The target is a DUF4296 domain-containing protein from Methanocorpusculum, possibly a single domain of the full protein. The binder is an antibody Fv with a heavy chain (HC) and a light chain (LC).

Target sequence: MPDYKIYIPEAKAPVLYQFKEQFGKDASGMIVDFIENALRHAGSSETITCSADQIHQTYFGDIESEKAFLYLFETRESAKLAIKNRLDALYQKHPDIYLDVLAQFKEKYPNLAKITGINQ

Starting design: VH: EVQLVESGGGLVQPGGSLRLSCAASGFTFSSRAIHWVRQAPGKGLEWVAYIFPNTGRTYYADSVKGRFTISADTSKNTAYLQMNSLRAEDTAVYYCARLVIPGLDEEGDYWGQGTLVTVSS VL: DIQMTQSPSSLSASVGDRVTITCRASQSINDNLAWYQQKPGKAPKLLIYSASTLQSGVPSRFSGSRSGTDFTLTISSLQPEDFATYYCQQNYNGLYTFGQGTKVEIK

Computed backbone of the complex, before any changes:
Amino acid sequence: MPDYKIYIPEAKAPVLYQFKEQFGKDASGMIVDFIENALRHAGSSETITCSADQIHQTYFGDIESEKAFLYLFETRESAKLAIKNRLDALYQKHPDIYLDVLAQFKEKYPNLAKITGINQ
Amino acid sequence: EVQLVESGGGLVQPGGSLRLSCAASGFTFSSRAIHWVRQAPGKGLEWVAYIFPNTGRTYYADSVKGRFTISADTSKNTAYLQMNSLRAEDTAVYYCARLVIPGLDEEGDYWGQGTLVTVSS
Amino acid sequence: DIQMTQSPSSLSASVGDRVTITCRASQSINDNLAWYQQKPGKAPKLLIYSASTLQSGVPSRFSGSRSGTDFTLTISSLQPEDFATYYCQQNYNGLYTFGQGTKVEIK
């Protein structure tokens, strides 16, 4: 039985450990099935393409509501900084779609956009 | 205060090479894209390239791809434009700049004074 | 690849005139257009970004607007210091494109 090694970033390791704990010996087969499904959809804009919707979900999908997000921070300035850091990371990684994702952010989270100085 | 100062311009023959420098101060150099923009004598502005100094990611205009390389040295707060296989149409004043990014910047653009590159026989 | 068509190439106007300069994008760029002013021997100066947001310190006689892919810079009452060349610039696709410029001269 061949062994294959994949680097897992330390920040993602807890997800892998919980997956292995829950599924035991089936975990490896489930991972391979996921990879096969992803490869079957390779070359399709619907499966591998980094759309603005997918990137928005990656950077802001954890925000259930603006009030819940703001509750996590002691001040409006610290909440502003958290959003600015996400926007900076987004711009550096996806400059070609940054403005589309920013437009979606402004529409979905108008009060957070106001706090960060993103008007319109 | 934010400052960008270009240097390294001069006269060079076609097919030659030249390296421009952009010394930056007054902001966190590694966290901002640094751009090169050029202007041929009597002509309009043309964007050339930019780099993210902290990641090294680079982007180029089609007119210079394969001939120009933008780089950065964060220990010196300096960006560079290596220009190879120079042509007469590369004759221009070259500016470095930090351009406004909606959502991230509240202070606007910063531009250097420009440095002249002349490509002539 | 996104092209910006700026018009007119030049114009002559008198102090006090209303001046209008246009740019058209070859595709939708939403509001992602900036206007620059450049005087001879100087670096460009940002006037407006995001189509209509006036940069701090820029006089209110400058304004920008969008209709679809058509963008307009307006100077409501031209002043002597406004004789310059104006450029539009898009940055929608992570790359940058300037229009060819509009020179505003004294009539």

Numbering is sequential along each chain, and residues without an HC or LC label belong to the target. The site is largely helical, with nonpolar surface from L87, Y91, Y98 and L99 bordered by polar K84, D88, Q92 and D100. All structures and binding outcomes here are computer predictions, not measurements.

Each mutant is built from and compared with the reference, the best design so far.

## Mutant 1: CDR-H2, L1 and L3

The substitutions are HC N54Y, HC Y59D, LC N32K and LC Y92H. In the reference, HC N54 hydrogen-bonds to Q92, HC Y59 has no stable contact, LC N32 rests against L99, and LC Y92 lies against D100 and hydrogen-bonds to it.

This variant is predicted to bind much less strongly. No reliable pose emerges. Disturbed hydrogen bonds on both chains may contribute, but no single substitution can be blamed.

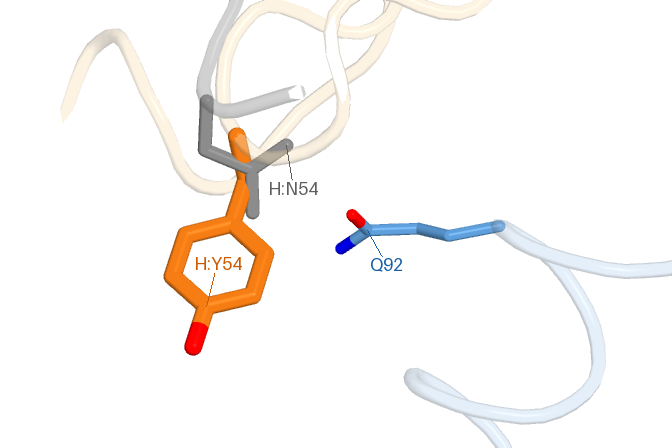
HC N54Y laid onto the reference pose near Q92, with the old side chain gray, the new one orange and target residues blue. Dashes in these pictures mark polar contacts in a single prediction; the text follows the consensus of the predictions, so the two can differ.

## Mutant 2: HC 103

HC G103Y replaces a CDR-H3 glycine whose backbone hydrogen-bonds to K84.

The predicted consequence is weakened binding. The tyrosine reaches K84, L87, T116, G117 and I118, but the backbone bond disappears, as do the HC E106 salt bridge to K80 and the LC Y92 hydrogen bond to D100. In this setting, the added packing apparently does not repay the polar losses.

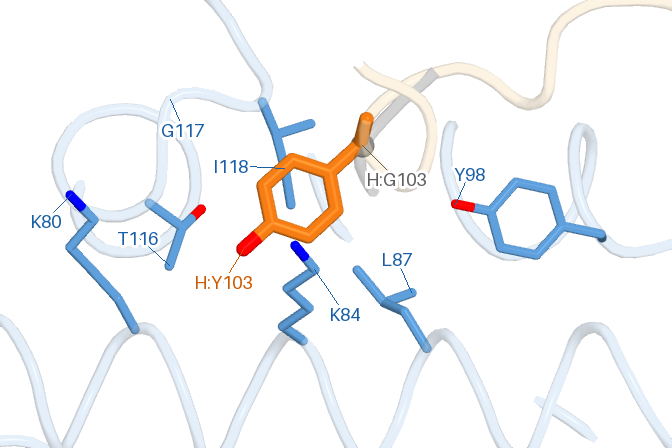
HC G103Y with K80, K84, L87, Y98 and T116 to I118.

## Mutant 3: HC 104 and LC 91

HC L104R comes with LC N91L. HC L104 sits among L87, D88, Y91 and Y98, its backbone bonded to K84, while LC N91 touches L99.

After these substitutions, the binder is expected to bind far more loosely. The complex cannot be placed with confidence. Burying arginine's charge among mostly nonpolar neighbours is a plausible cost, though the LC substitution may also matter.

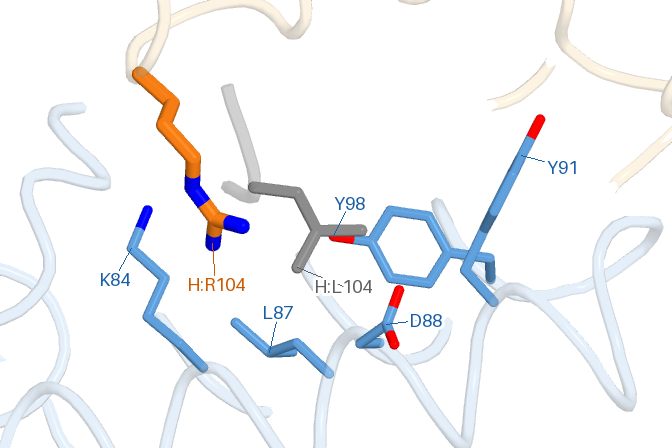
HC L104R laid onto the reference pose, with K84, L87, D88, Y91 and Y98.

## Mutant 4: HC 55 and 104

HC T55F replaces a threonine that only grazes Q92, and HC L104E replaces the leucine lodged against L87, D88, Y91 and Y98.

The computed outcome is a large loss of binding, with no dependable pose. Both charges have now fared badly at HC 104, suggesting a need for a nonpolar side chain, although neither is tested alone.

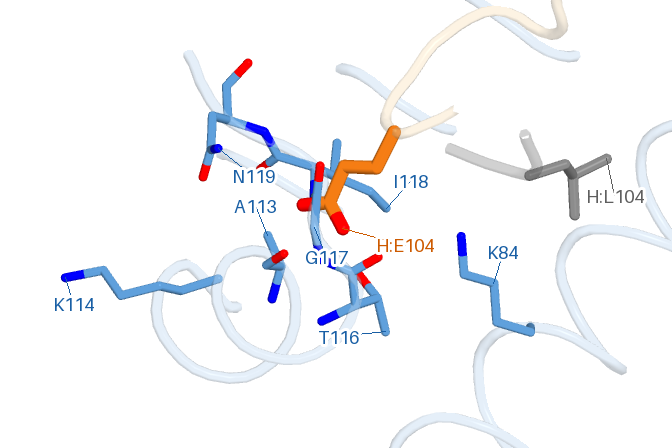
HC L104E laid onto the reference pose, with K84, A113, K114 and T116 to N119.

## Mutant 5: HC 102 and CDR-L2

HC P102A joins LC S50N, LC S52Q and LC T53L. The proline contacts L99 and bonds to Y98 through its backbone. LC S50 has no lasting contact, and LC S52 and LC T53 just brush Q120.

Introduce these and what you get is a predicted decline in binding. The pose is uncertain. Proline restricts backbone motion, so alanine may loosen CDR-H3, but that effect cannot be separated from the LC substitutions.

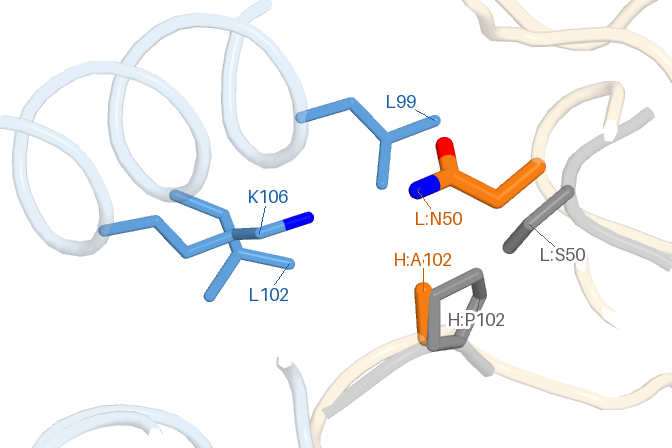
HC P102A and LC S50N with L99, L102 and K106.

## Mutant 6: HC 54 and 59

HC N54Y is paired with HC Y59S. The asparagine hydrogen-bonds to Q92, while the original tyrosine makes no consistent contact.

This variant is expected to bind much less strongly, and its placement is unresolved. HC N54Y is shared with mutant 1, so a bulky ring beside Q92 is a suspect. Both mutants also remove HC Y59, however, leaving the cause open.

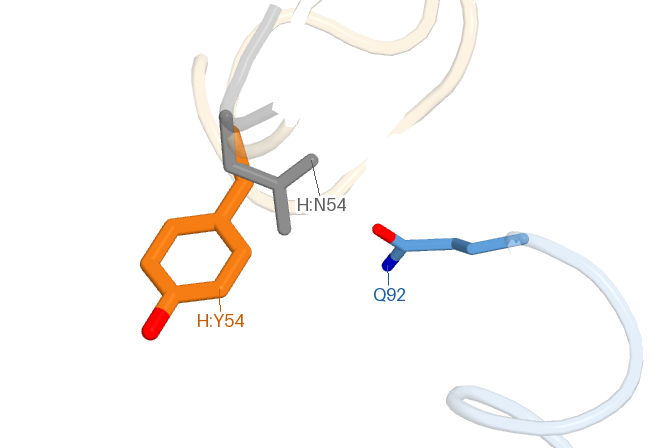
HC N54Y laid onto the reference pose beside Q92.

## Mutant 7: CDR-H2, H3 and L3

The substitutions are HC Y59R, HC G103Y, LC N91H and LC Y92N. Beforehand, HC Y59 has no regular partner, the HC G103 backbone bonds to K84, LC N91 touches L99, and LC Y92 contacts and hydrogen-bonds to D100.

The predicted consequence is strengthened binding, and this mutant becomes the reference. The pose shifts. HC R59 forms a salt bridge with E46, and HC Y103 lies along K84, L87 and T116 to I118, bonding to the T116 backbone. LC H91 keeps L99 and bonds to the D96 backbone, while LC N92 hardly reaches D100.

Elsewhere, HC Y50 meets D96, LC T53 bonds to the Q120 backbone, and the LC N93 backbone bonds to D100. The links from HC N54 to Q92 and HC E106 to K80 are lost. Since HC G103Y alone is unfavorable, its value seems to depend on the accompanying substitutions and the new pose.

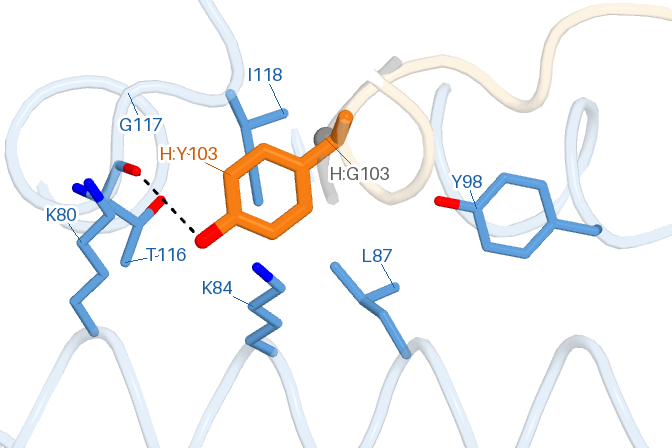
HC G103Y with K80, K84, L87, Y98 and T116 to I118.

## Mutant 8: LC 30

LC N30S shortens a CDR-L1 asparagine that rests against A103.

After LC N30S, the binder is predicted to bind more tightly, and the substitution is carried forward. Serine makes only glancing contact with A103. A smaller residue may ease the fit at this edge, but the contacts do not explain the gain.

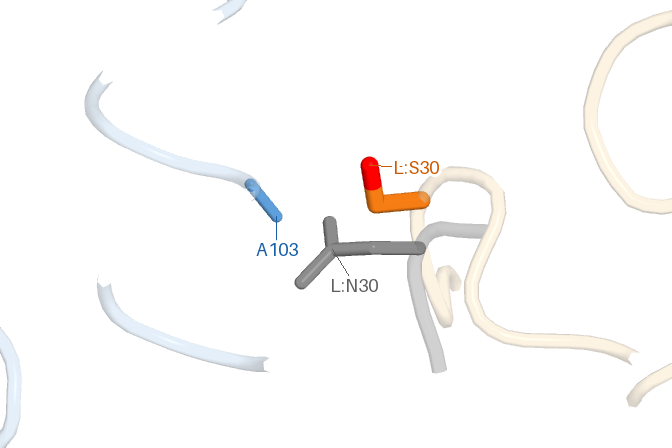
LC N30S beside A103.

## Mutant 9: HC 59

HC R59M replaces the arginine, which in the current reference forms its salt bridge with D96.

The modelled outcome is a loss of binding. Methionine finds no stable partner, and HC Y103 loses contact with T116. Methionine is long and flexible but uncharged, so arginine's positive charge is probably what suits this acidic spot.

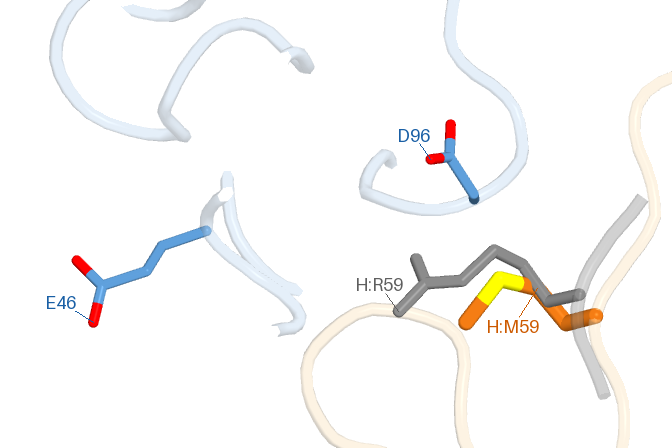
HC R59M with E46 and D96.

## Mutant 10: HC 103 and 104

HC Y103F comes with HC L104I. The tyrosine covers K84, L87 and T116 to I118 and bonds to the T116 backbone. The leucine touches L87, D88, Y91 and Y98.

Make both substitutions and you get a predicted decline in binding. Phenylalanine, lacking the hydroxyl, loses the hydrogen bond and the G117 contact. Isoleucine, branched nearer the backbone, no longer reaches Y91. Either conservative change could be responsible.

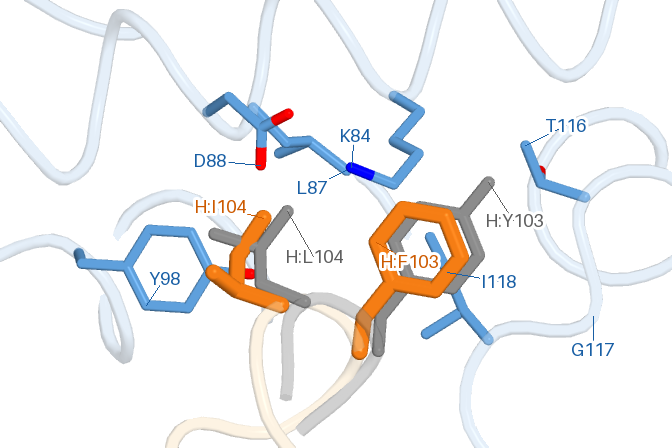
HC Y103F and HC L104I with K84, L87, D88, Y98 and T116 to I118.

## Mutant 11: HC 103

HC Y103H alone replaces the tyrosine that spans K84, L87 and T116 to I118.

The HC Y103H variant is predicted to bind far less strongly. Histidine touches I118 and bonds to its backbone but gives up the other contacts. Its smaller, more polar ring seems unable to bridge the helix and the C-terminal segment in this pose.

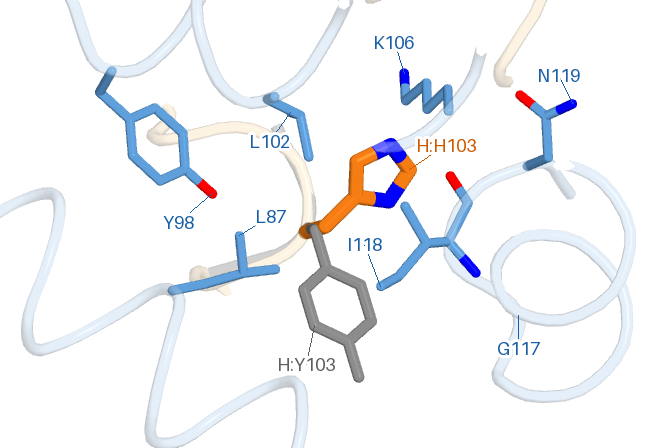
HC Y103H with L87, Y98, L102, K106 and G117 to N119.

## Mutant 12: CDR-H1, H2, H3 and L3

The substitutions are HC A33S, HC F52L, HC Y103G and LC H91D. The HC A33 backbone bonds to Y91, HC F52 covers Y91, Q92 and P95, and HC Y103 stretches from K84 to I118. LC H91 touches L99 and bonds to the D96 backbone.

The computed consequence is weakened binding. HC S33 bonds to Y91, HC L52 keeps the same neighbours, HC G103 regains its K84 bond, and LC D91 retains only L99.

The pose shifts, restoring the links from HC N54 to Q92 and HC E106 to K80. HC Y50 trades packing for a hydrogen bond at D96, while LC N32 and LC N93 lose bonds to L99 and D100. Lost tyrosine packing and an aspartate near acidic D96 are both plausible costs.

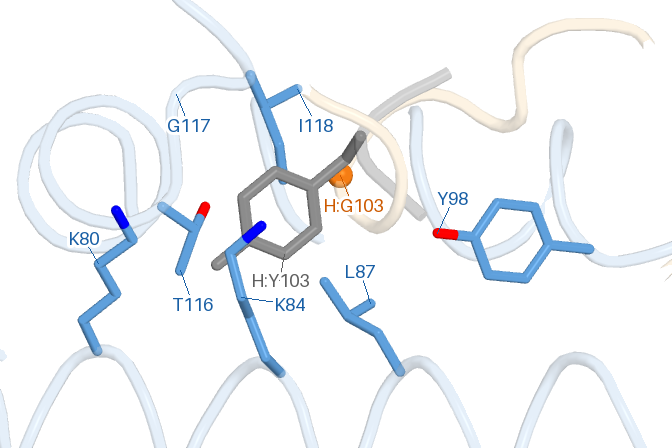
HC Y103G with K80, K84, L87, Y98 and T116 to I118.

## Mutant 13: HC 50 and LC 53

HC Y50F is combined with LC T53E. HC Y50 leans on D96 and bonds to its backbone, and LC T53 bonds to the Q120 backbone.

After these substitutions, the binder is expected to bind more tightly, and both enter the reference. HC F50 stays against D96 without the hydrogen bond. LC E53 contacts and hydrogen-bonds to Q120, and HC Y103 gains a backbone bond to K84. Glutamate's longer reach may help, but the credit cannot be divided.

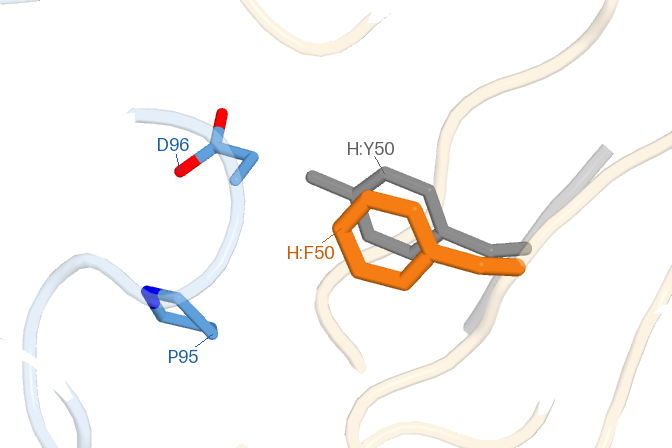
HC Y50F with P95 and D96.

## Mutant 14: HC 52

HC F52E replaces the CDR-H2 ring that covers Y91, Q92 and P95.

The predicted outcome is a large loss of binding. Glutamate keeps only P95, and the pose moves. This surface probably needs nonpolar cover, which leucine also supplies in mutant 12 but a carboxylate cannot.

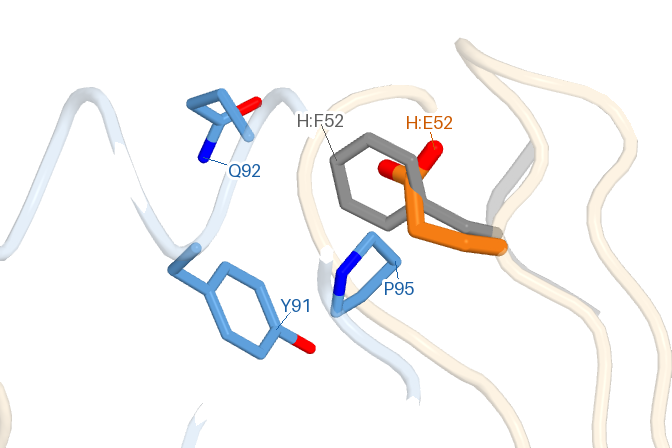
HC F52E with Y91, Q92 and P95.

## Mutant 15: HC 31 and 54

HC S31W comes with HC N54I. The serine's backbone bonds to Q92, which the asparagine now only skims.

Introduce the pair and you get a steep decline in predicted binding. Tryptophan presses against Q92 without the hydrogen bond, isoleucine has no lasting contact, and the pose changes. Together with the HC N54Y mutants, this suggests that bulky hydrophobic groups suit the area around Q92 poorly.

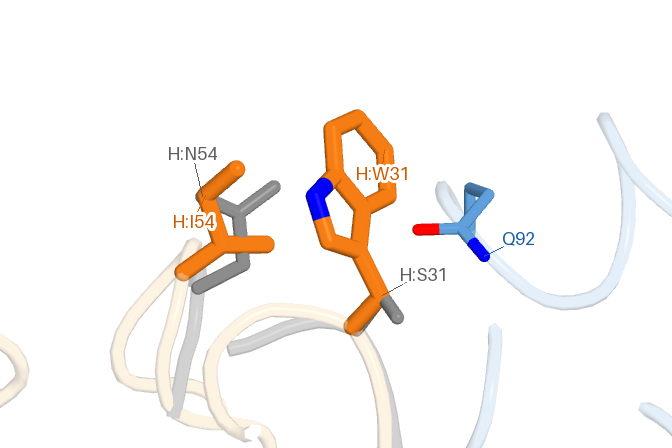
HC S31W and HC N54I beside Q92.

## Mutant 16: HC 101

HC I101Q replaces the isoleucine nestled against Y91 and Y98.

The HC I101Q variant is predicted to bind much less strongly. Glutamine touches the same tyrosines, while HC N54 regains its Q92 bond and HC Y103 contacts I118. The contacts alone do not explain the loss, but burying a polar amide against aromatic rings is likely costly.

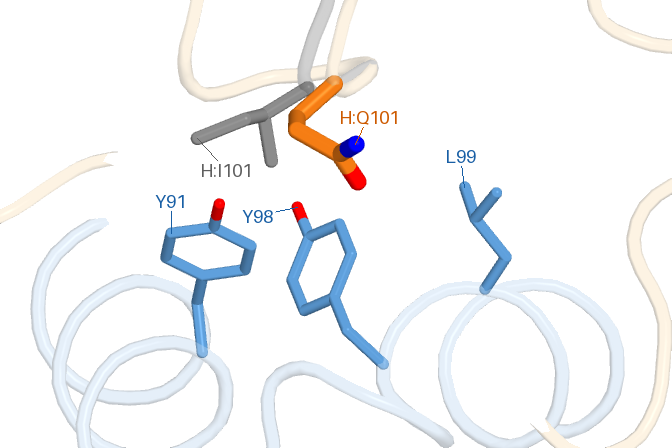
HC I101Q with Y91, Y98 and L99.

## What the predictions favor

The best design is mutant 13, carrying HC Y50F, HC Y59R, HC G103Y, LC N30S, LC T53E, LC N91H and LC Y92N. It is predicted to bind far better than the starting design, with a confidently modelled interface.

Final design: VH: EVQLVESGGGLVQPGGSLRLSCAASGFTFSSRAIHWVRQAPGKGLEWVAFIFPNTGRTRYADSVKGRFTISADTSKNTAYLQMNSLRAEDTAVYYCARLVIPYLDEEGDYWGQGTLVTVSS VL: DIQMTQSPSSLSASVGDRVTITCRASQSISDNLAWYQQKPGKAPKLLIYSASELQSGVPSRFSGSRSGTDFTLTISSLQPEDFATYYCQQHNNGLYTFGQGTKVEIK

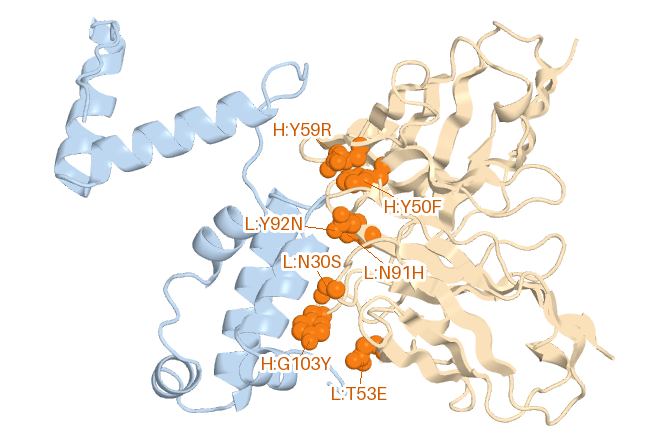
The whole final complex, with the target pale blue, the binder pale orange and side chains that differ from the start as orange spheres.

The predictions favor a nonpolar core around Y91 and Y98, supplied by phenylalanine at HC 52, isoleucine at HC 101 and leucine at HC 104, with HC P102 against L99. In the final pose they also favor tyrosine at HC 103, which touches L87, L102, K106, A113, T116 and G117 and hydrogen-bonds to the A113 backbone and Q120.

Around that core, they favor matched polar partners. HC R57 and HC R59 pair with D96 beside the HC F50 ring, LC D31 pairs with K106, and LC E53 meets Q120. LC H91 bonds to D100 and the D96 backbone, and a small serine suits LC 30.

The changes to avoid are charged or polar side chains in the core, histidine at HC 103, loss of the positive charge at HC 59 and, less certainly, hydrophobic bulk at HC 31 and HC 54.